User: The target is a PRC-barrel domain-containing protein from an Actinomycetes bacterium.

Target sequence: MRLREAYGRKVVSTDDAKTIGRLEAFVIDAERRSVVGLRLAKVQGDRPFLSWSDLQGFGADAVTVPGAGVLRLATGEAEERAASKGFQPIGKLVLSEWGTVLGKVEDVDFDEGSGALVGFDLGAAGSVASDRLLGLGSYAVVVRDVPPGETAPGGP

Starting minibinder: SRLRGEFVREVVFWVAELENPDSEVVEQINEAVQGFLREPGKAKEYVARIRRLLEKLGWGESSRKIARLIRELEAQ

Modelled complex:
Amino acid sequence: MRLREAYGRKVVSTDDAKTIGRLEAFVIDAERRSVVGLRLAKVQGDRPFLSWSDLQGFGADAVTVPGAGVLRLATGEAEERAASKGFQPIGKLVLSEWGTVLGKVEDVDFDEGSGALVGFDLGAAGSVASDRLLGLGSYAVVVRDVPPGETAPGGP
Amino acid sequence: SRLRGEFVREVVFWVAELENPDSEVVEQINEAVQGFLREPGKAKEYVARIRRLLEKLGWGESSRKIARLIRELEAQ
């Protein structure tokens, strides 16, 4: 599933069939290379966070949870930062670990069953598989690459 | 060498964590890093240039890992 397509998606509690919010941001763990949480807009109250493990499903029409009771505060400053606009991956510069500019993130593919990242789409610059992800910073995404002067097997 | 590779990666990761940096200075850092890797005979010149550029972005010796790597590279 594409991150761009998922933004604004309704989040529905299945216990009462009510919309409890809309997907506003992804919480991505760069070390695990996975979506580990979501931040919602338009929630009742002051608990806009969900853990990925509390989802019943990530569907094309709605994200489902068992009830509004799974909504929580951020677990700490790191999660608040990861959910901030400055840490969302779309639009970020992509650097190799050697300082080479590879492009910008146009979109991200993730597995809607597990939350695992699949790859970064750089548009005309190609794509980068998620197993190359080394870090997701406020300025740039850093990815593994061959050192300069060695033959790259292909792609950015 | 391992030292050169470690230095480059620490610089790149430090830059990647900056908030709204001057993009022209970041571009100059990336170019200097490429030159550092390409021209090992000029390593000290590139280290000095990279240090000056990092300082323009607010880097200081409180970033102990990069500071240690600079000292080790300058001692070669």

Model: Everything said here about structures and binding comes from computational prediction, not from measurement.

User: What does the binder mutation P21E do as a first step?

Model: P21E is predicted to be harmful, so the starting sequence remains the working design. P21 sits in a binder loop and rests against the target's Y139, which glutamate hardly reaches. A flexible, charged side chain is probably a poorer partner for that aromatic ring than the compact, nonpolar proline.

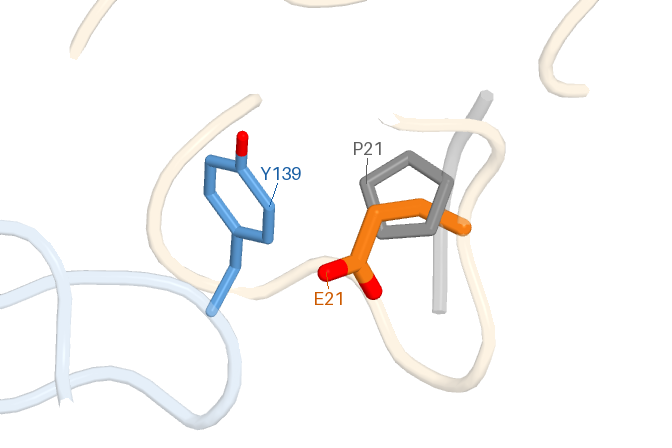
P21E beside target Y139, with the old side chain in gray, the new one in orange and the target in blue. Dashes in these pictures mark polar contacts in a single prediction; the description keeps to bonds found in a majority of the models.

User: What about E17P, in the binder's first helix?

Model: E17P brings a large predicted loss and is dropped. E17 takes part in a backbone hydrogen bond to target S138, while the variant cannot be placed reliably on the target. Proline lacks an amide hydrogen and restricts the backbone, so it may distort this stretch of the binder.

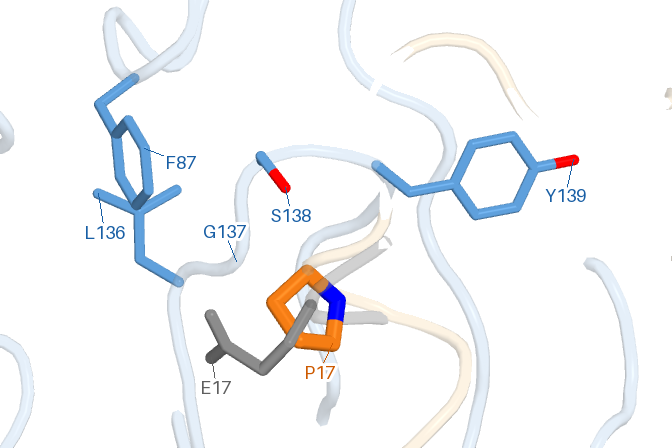
E17P laid onto the earlier design's pose, near target L136, G137, S138 and Y139.

User: How does A16L fare, one position earlier?

Model: The modelled interface deteriorates sharply, and alanine stays. A16 nestles against target A140, and its backbone hydrogen-bonds with that of target S138, Y139 and A140. Leucine touches target G135, G137, Y139, A140 and V142 but gives up those bonds. Binder E17 also loses its bond to target S138, although binder N20 gains one, and binder R9 and V12 part from target E97. The extra bulk seems to prevent close backbone pairing.

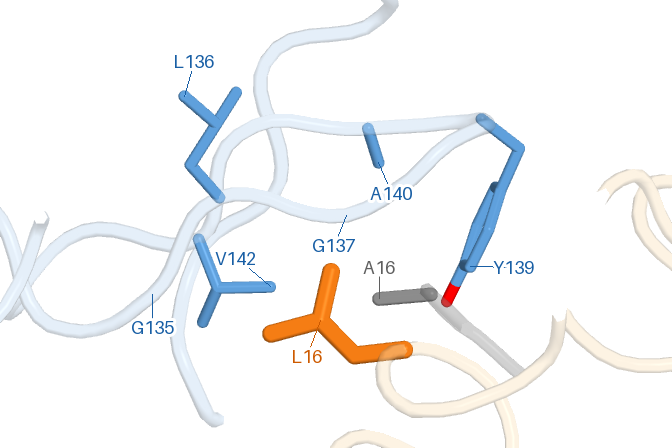
A16L among target G135, G137, Y139, A140 and V142.

User: What happens with L18I, in the loop after that helix?

Model: L18I is predicted to destabilize the complex and is not kept. L18 makes backbone hydrogen bonds with target S138 and Y139, and isoleucine retains only the one to S138. The side chain may influence how the loop presents its backbone.

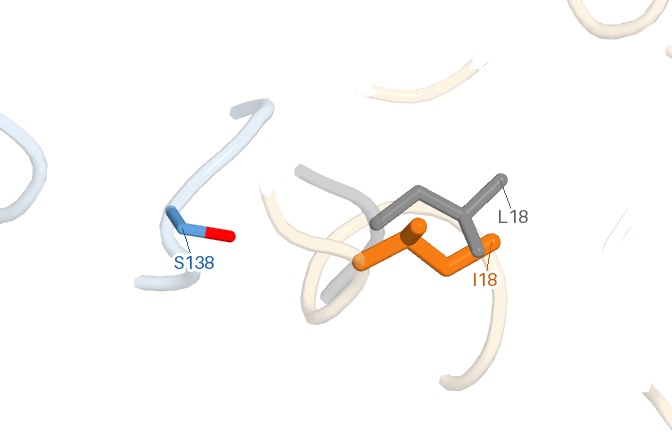
L18I next to target S138.

User: And the neighboring mutation, E19S?

Model: It is predicted to be harmless but brings no gain, so E19 stays. Glutamate and serine both merely graze target S138, which suggests that this loop side chain contributes little.

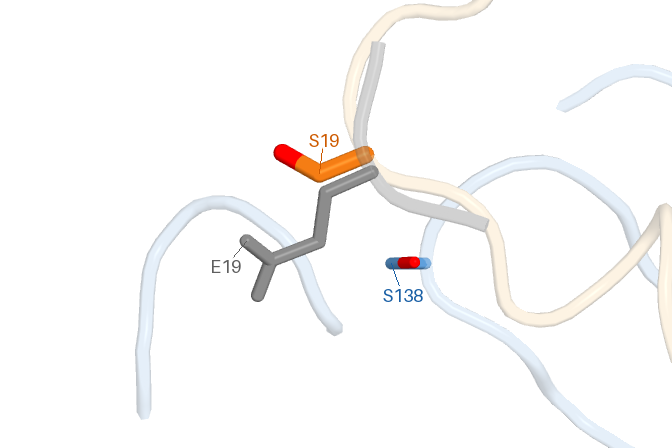
E19S shown with target S138.

User: What does L18G do?

Model: L18G gives a predicted loss, and the working design keeps leucine. As with isoleucine, the backbone bond to target S138 survives and the one with target Y139 disappears. Since two very different residues share this result, the likely problem is the loss of a loop shape that leucine supports.

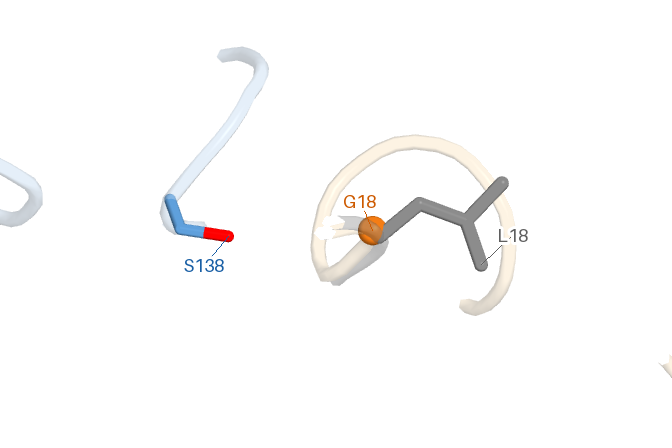
L18G beside target S138.

User: How about V8S, in the first helix?

Model: The modelled interface is about as good as before, and the mutation is not adopted. Serine lies against target W98 as valine does, and binder V12 picks up a contact with the same tryptophan. A hydrophobic side chain appears to be optional at position 8.

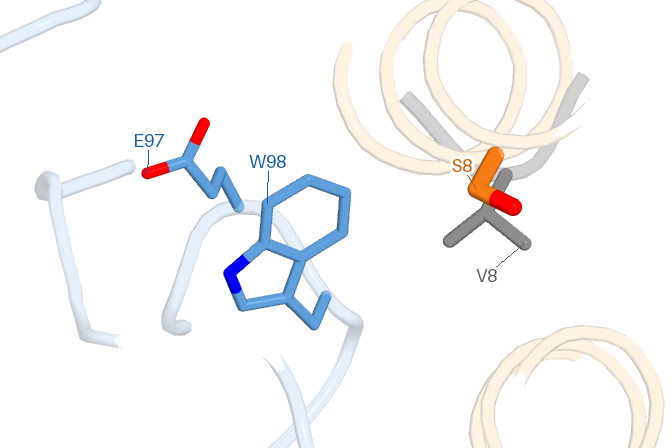
V8S near target E97 and W98.

User: What comes of R9K, next along the helix?

Model: R9K is a predicted gain and enters the working design. Arginine lies against target E97 and W98. Lysine keeps both contacts and adds a salt bridge with E97. Both residues are positive, so the benefit probably comes from geometry, with the shorter lysine placing its charge better against the carboxylate.

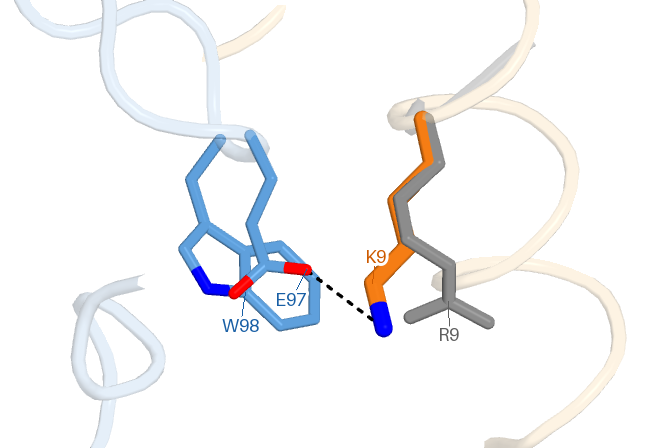
R9K with target E97 and W98.

User: What does V26A do in the binder's second helix?

Model: V26A is predicted to be neutral, so valine stays. Alanine still meets target Y139, while binder V12 loses its contact with target L95 at no evident cost. A small side chain seems sufficient here.

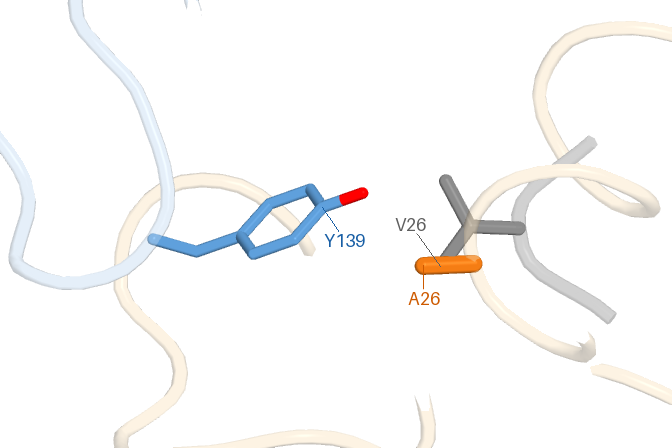
V26A beside target Y139.

User: How does L18Y turn out?

Model: The modelled interface deteriorates, and L18Y is set aside. Tyrosine keeps the backbone bond to target S138 and loses the one with target Y139, while binder V12 trades target L95 for G99. Branched, tiny and aromatic replacements all forfeit the same bond, which points to leucine's particular shape more than to size alone.

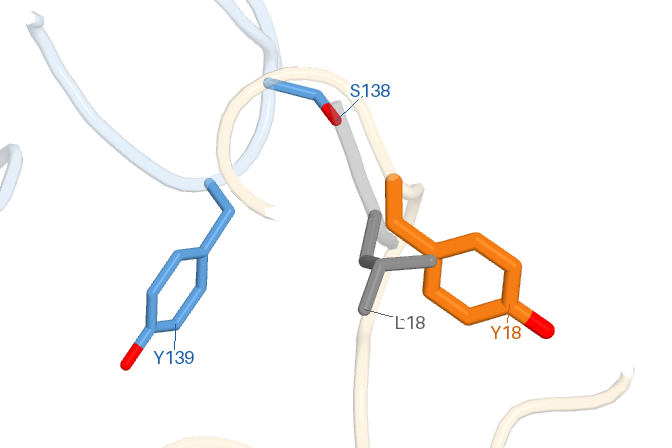
L18Y near target S138 and Y139.

User: What about Q34V, on the second helix?

Model: The prediction is essentially unchanged, and Q34 is retained. Glutamine hydrogen-bonds to the backbone of target W98, whereas valine only brushes target W98, G99 and T100. That bond may be worth little because water can satisfy the same polar groups.

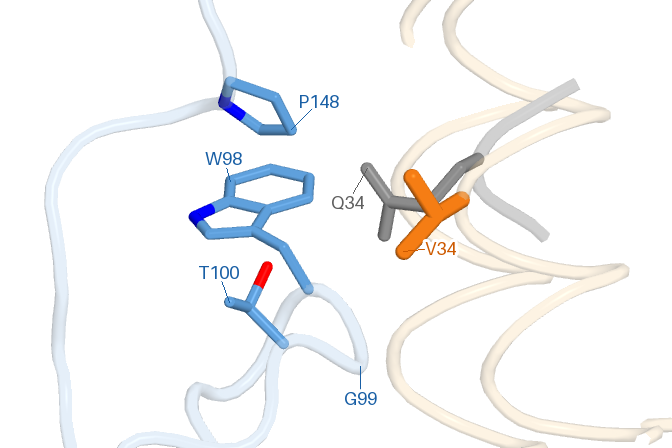
Q34V with target W98, G99, T100 and P148.

User: How does V12T affect the first helix's fit?

Model: V12T is predicted to be harmless, with no advantage to carry forward. Threonine has nearly the shape of valine and keeps its contacts with target L95, E97 and V142, adding hydrogen bonds to the backbone of target E97 and G99. Those bonds may only repay the cost of taking a hydroxyl out of water.

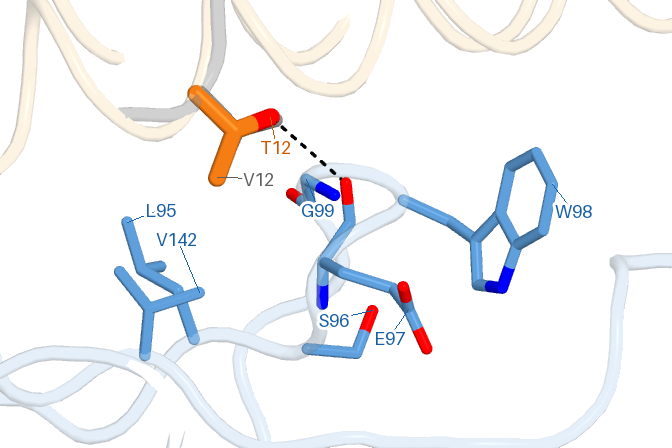
V12T among target L95, E97, G99 and V142.

User: What is the result of A16D?

Model: A16D is predicted to destabilize the complex severely and is discarded. Alanine allows backbone pairing with target S138, Y139 and A140, but with aspartate no dependable binding arrangement emerges. Taken with A16L, this suggests too little room for a larger side chain, and burying a charge could add to the penalty.

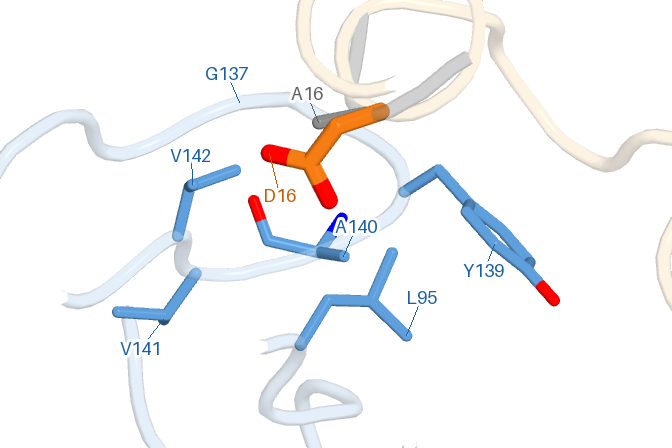
A16D laid onto the earlier design's pose, near target L95, Y139, A140 and V142.

User: And E19A, back in the loop?

Model: There is no predicted gain or loss, so the working design stands. Alanine, like glutamate, scarcely reaches target S138. This agrees with E19S, as neither the charge nor the length of this side chain seems to matter much.

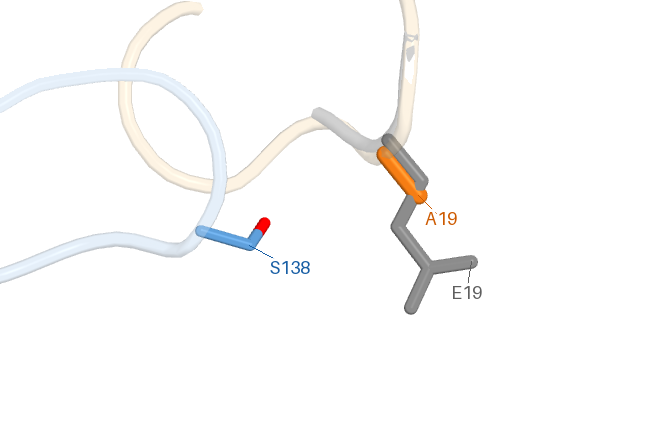
E19A next to target S138.

User: What does G5R do near the start of the first helix?

Model: The modelled interface holds level, and glycine stays. G5 makes only glancing contact with target W98, while arginine lies against it. Binder Q34 also moves its hydrogen bond from the backbone of target W98 to that of G99. The contacts do not explain why the added packing brings no benefit.

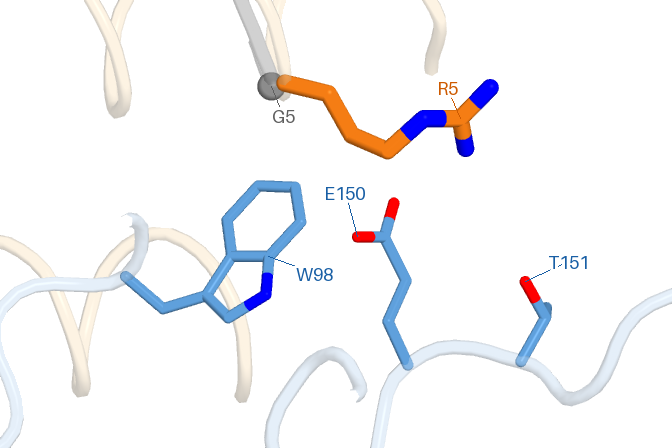
G5R with target W98, E150 and T151.

User: How does N30L fare in the second helix?

Model: N30L is predicted to stabilize the complex, and it joins R9K in the working design. Asparagine only skims target L95, G99 and V101, whereas leucine settles against G99. Glycine leaves its backbone open to a partner, and with nonpolar residues nearby, this patch plausibly suits leucine better than a polar amide.

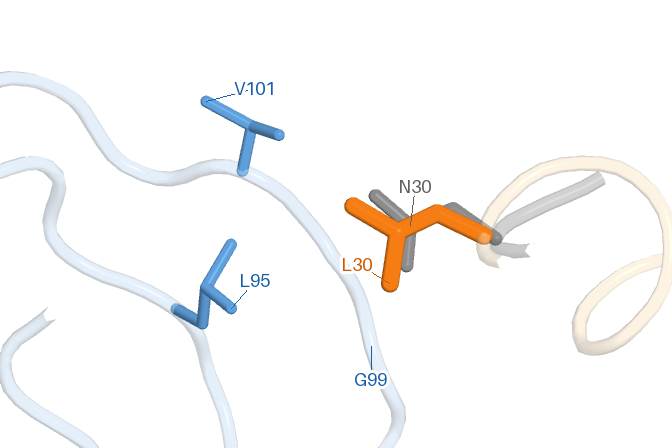
N30L near target L95, G99 and V101.

User: What about V26I, a helical turn away?

Model: This step makes no appreciable difference to the prediction and is not kept. Isoleucine rests on target Y139 just as valine does. Together with V26A, it suggests that the position accepts nonpolar side chains of several sizes.

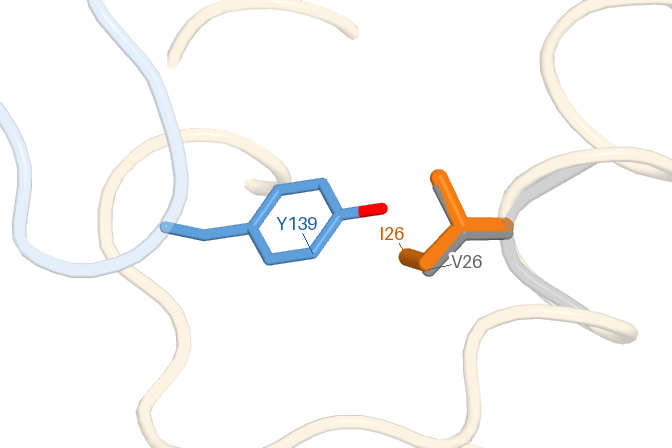
V26I shown with target Y139.

User: What happens with F13V, in the first helix?

Model: F13V is predicted to be harmful, so phenylalanine remains. F13 covers target L134 and V142, while valine loses L134 and hardly meets V142. New contacts from binder V12 to target G99 and from binder L30 to target L95 do not make up for it. This hydrophobic patch on the target's strands probably needs the reach of a large side chain.

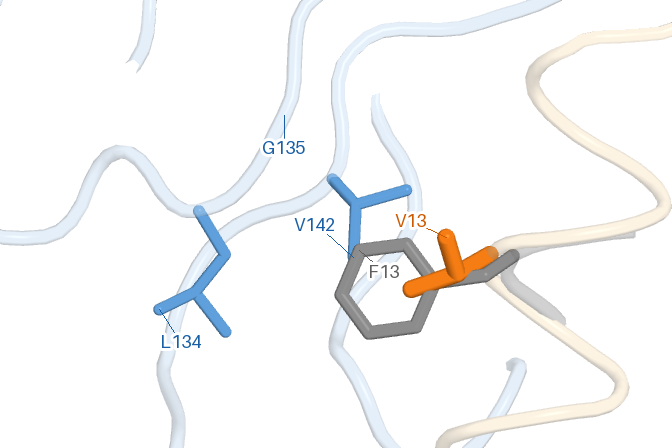
F13V beside target L134, G135 and V142.

User: And what does G5V do?

Model: G5V is predicted to be neutral and is left out. Valine makes fuller contact with target W98 than glycine does, and binder V12 gains a contact with target G99. As with G5R, covering more of the tryptophan from this position appears to add little.

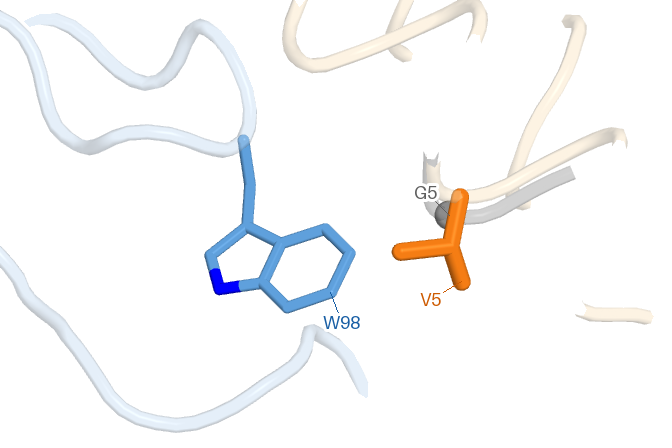
G5V next to target W98.

User: Which design is best overall, and what does this target want from a binder?

Model: The best design carries R9K and N30L, which together give a large predicted gain over the start and a confidently modelled interface.

Final sequence: SRLRGEFVKEVVFWVAELENPDSEVVEQILEAVQGFLREPGKAKEYVARIRRLLEKLGWGESSRKIARLIRELEAQ

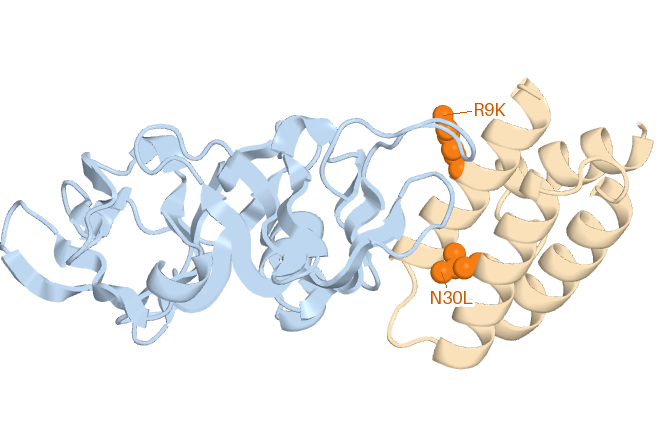
The whole final complex, with the target in pale blue, the binder in pale orange and the R9K and N30L side chains as orange spheres.

The predictions favor a binder whose residues 16 to 18 make backbone hydrogen bonds with target S138 to A140. That means a small alanine at 16, no proline at 17 and leucine at 18. Around this pairing they favor nonpolar contacts: binder V15, P21 and V26 against target Y139, a valine-shaped residue at 12 against target L95 and V142, and the large F13 over target L134 and V142. Along the target loop from E97 to G99, they favor lysine at binder position 9 for a salt bridge with E97, and leucine at 30 against G99.

Binder positions 5, 8, 19, 26 and 34 tolerate the replacements tried without a predicted gain, as does position 12 with threonine, so an extra contact or hydrogen bond does not by itself improve the modelled interface. The changes to avoid are, above all, bulk or charge at 16 and proline at 17, followed by replacing L18, putting glutamate in place of P21 and shrinking F13.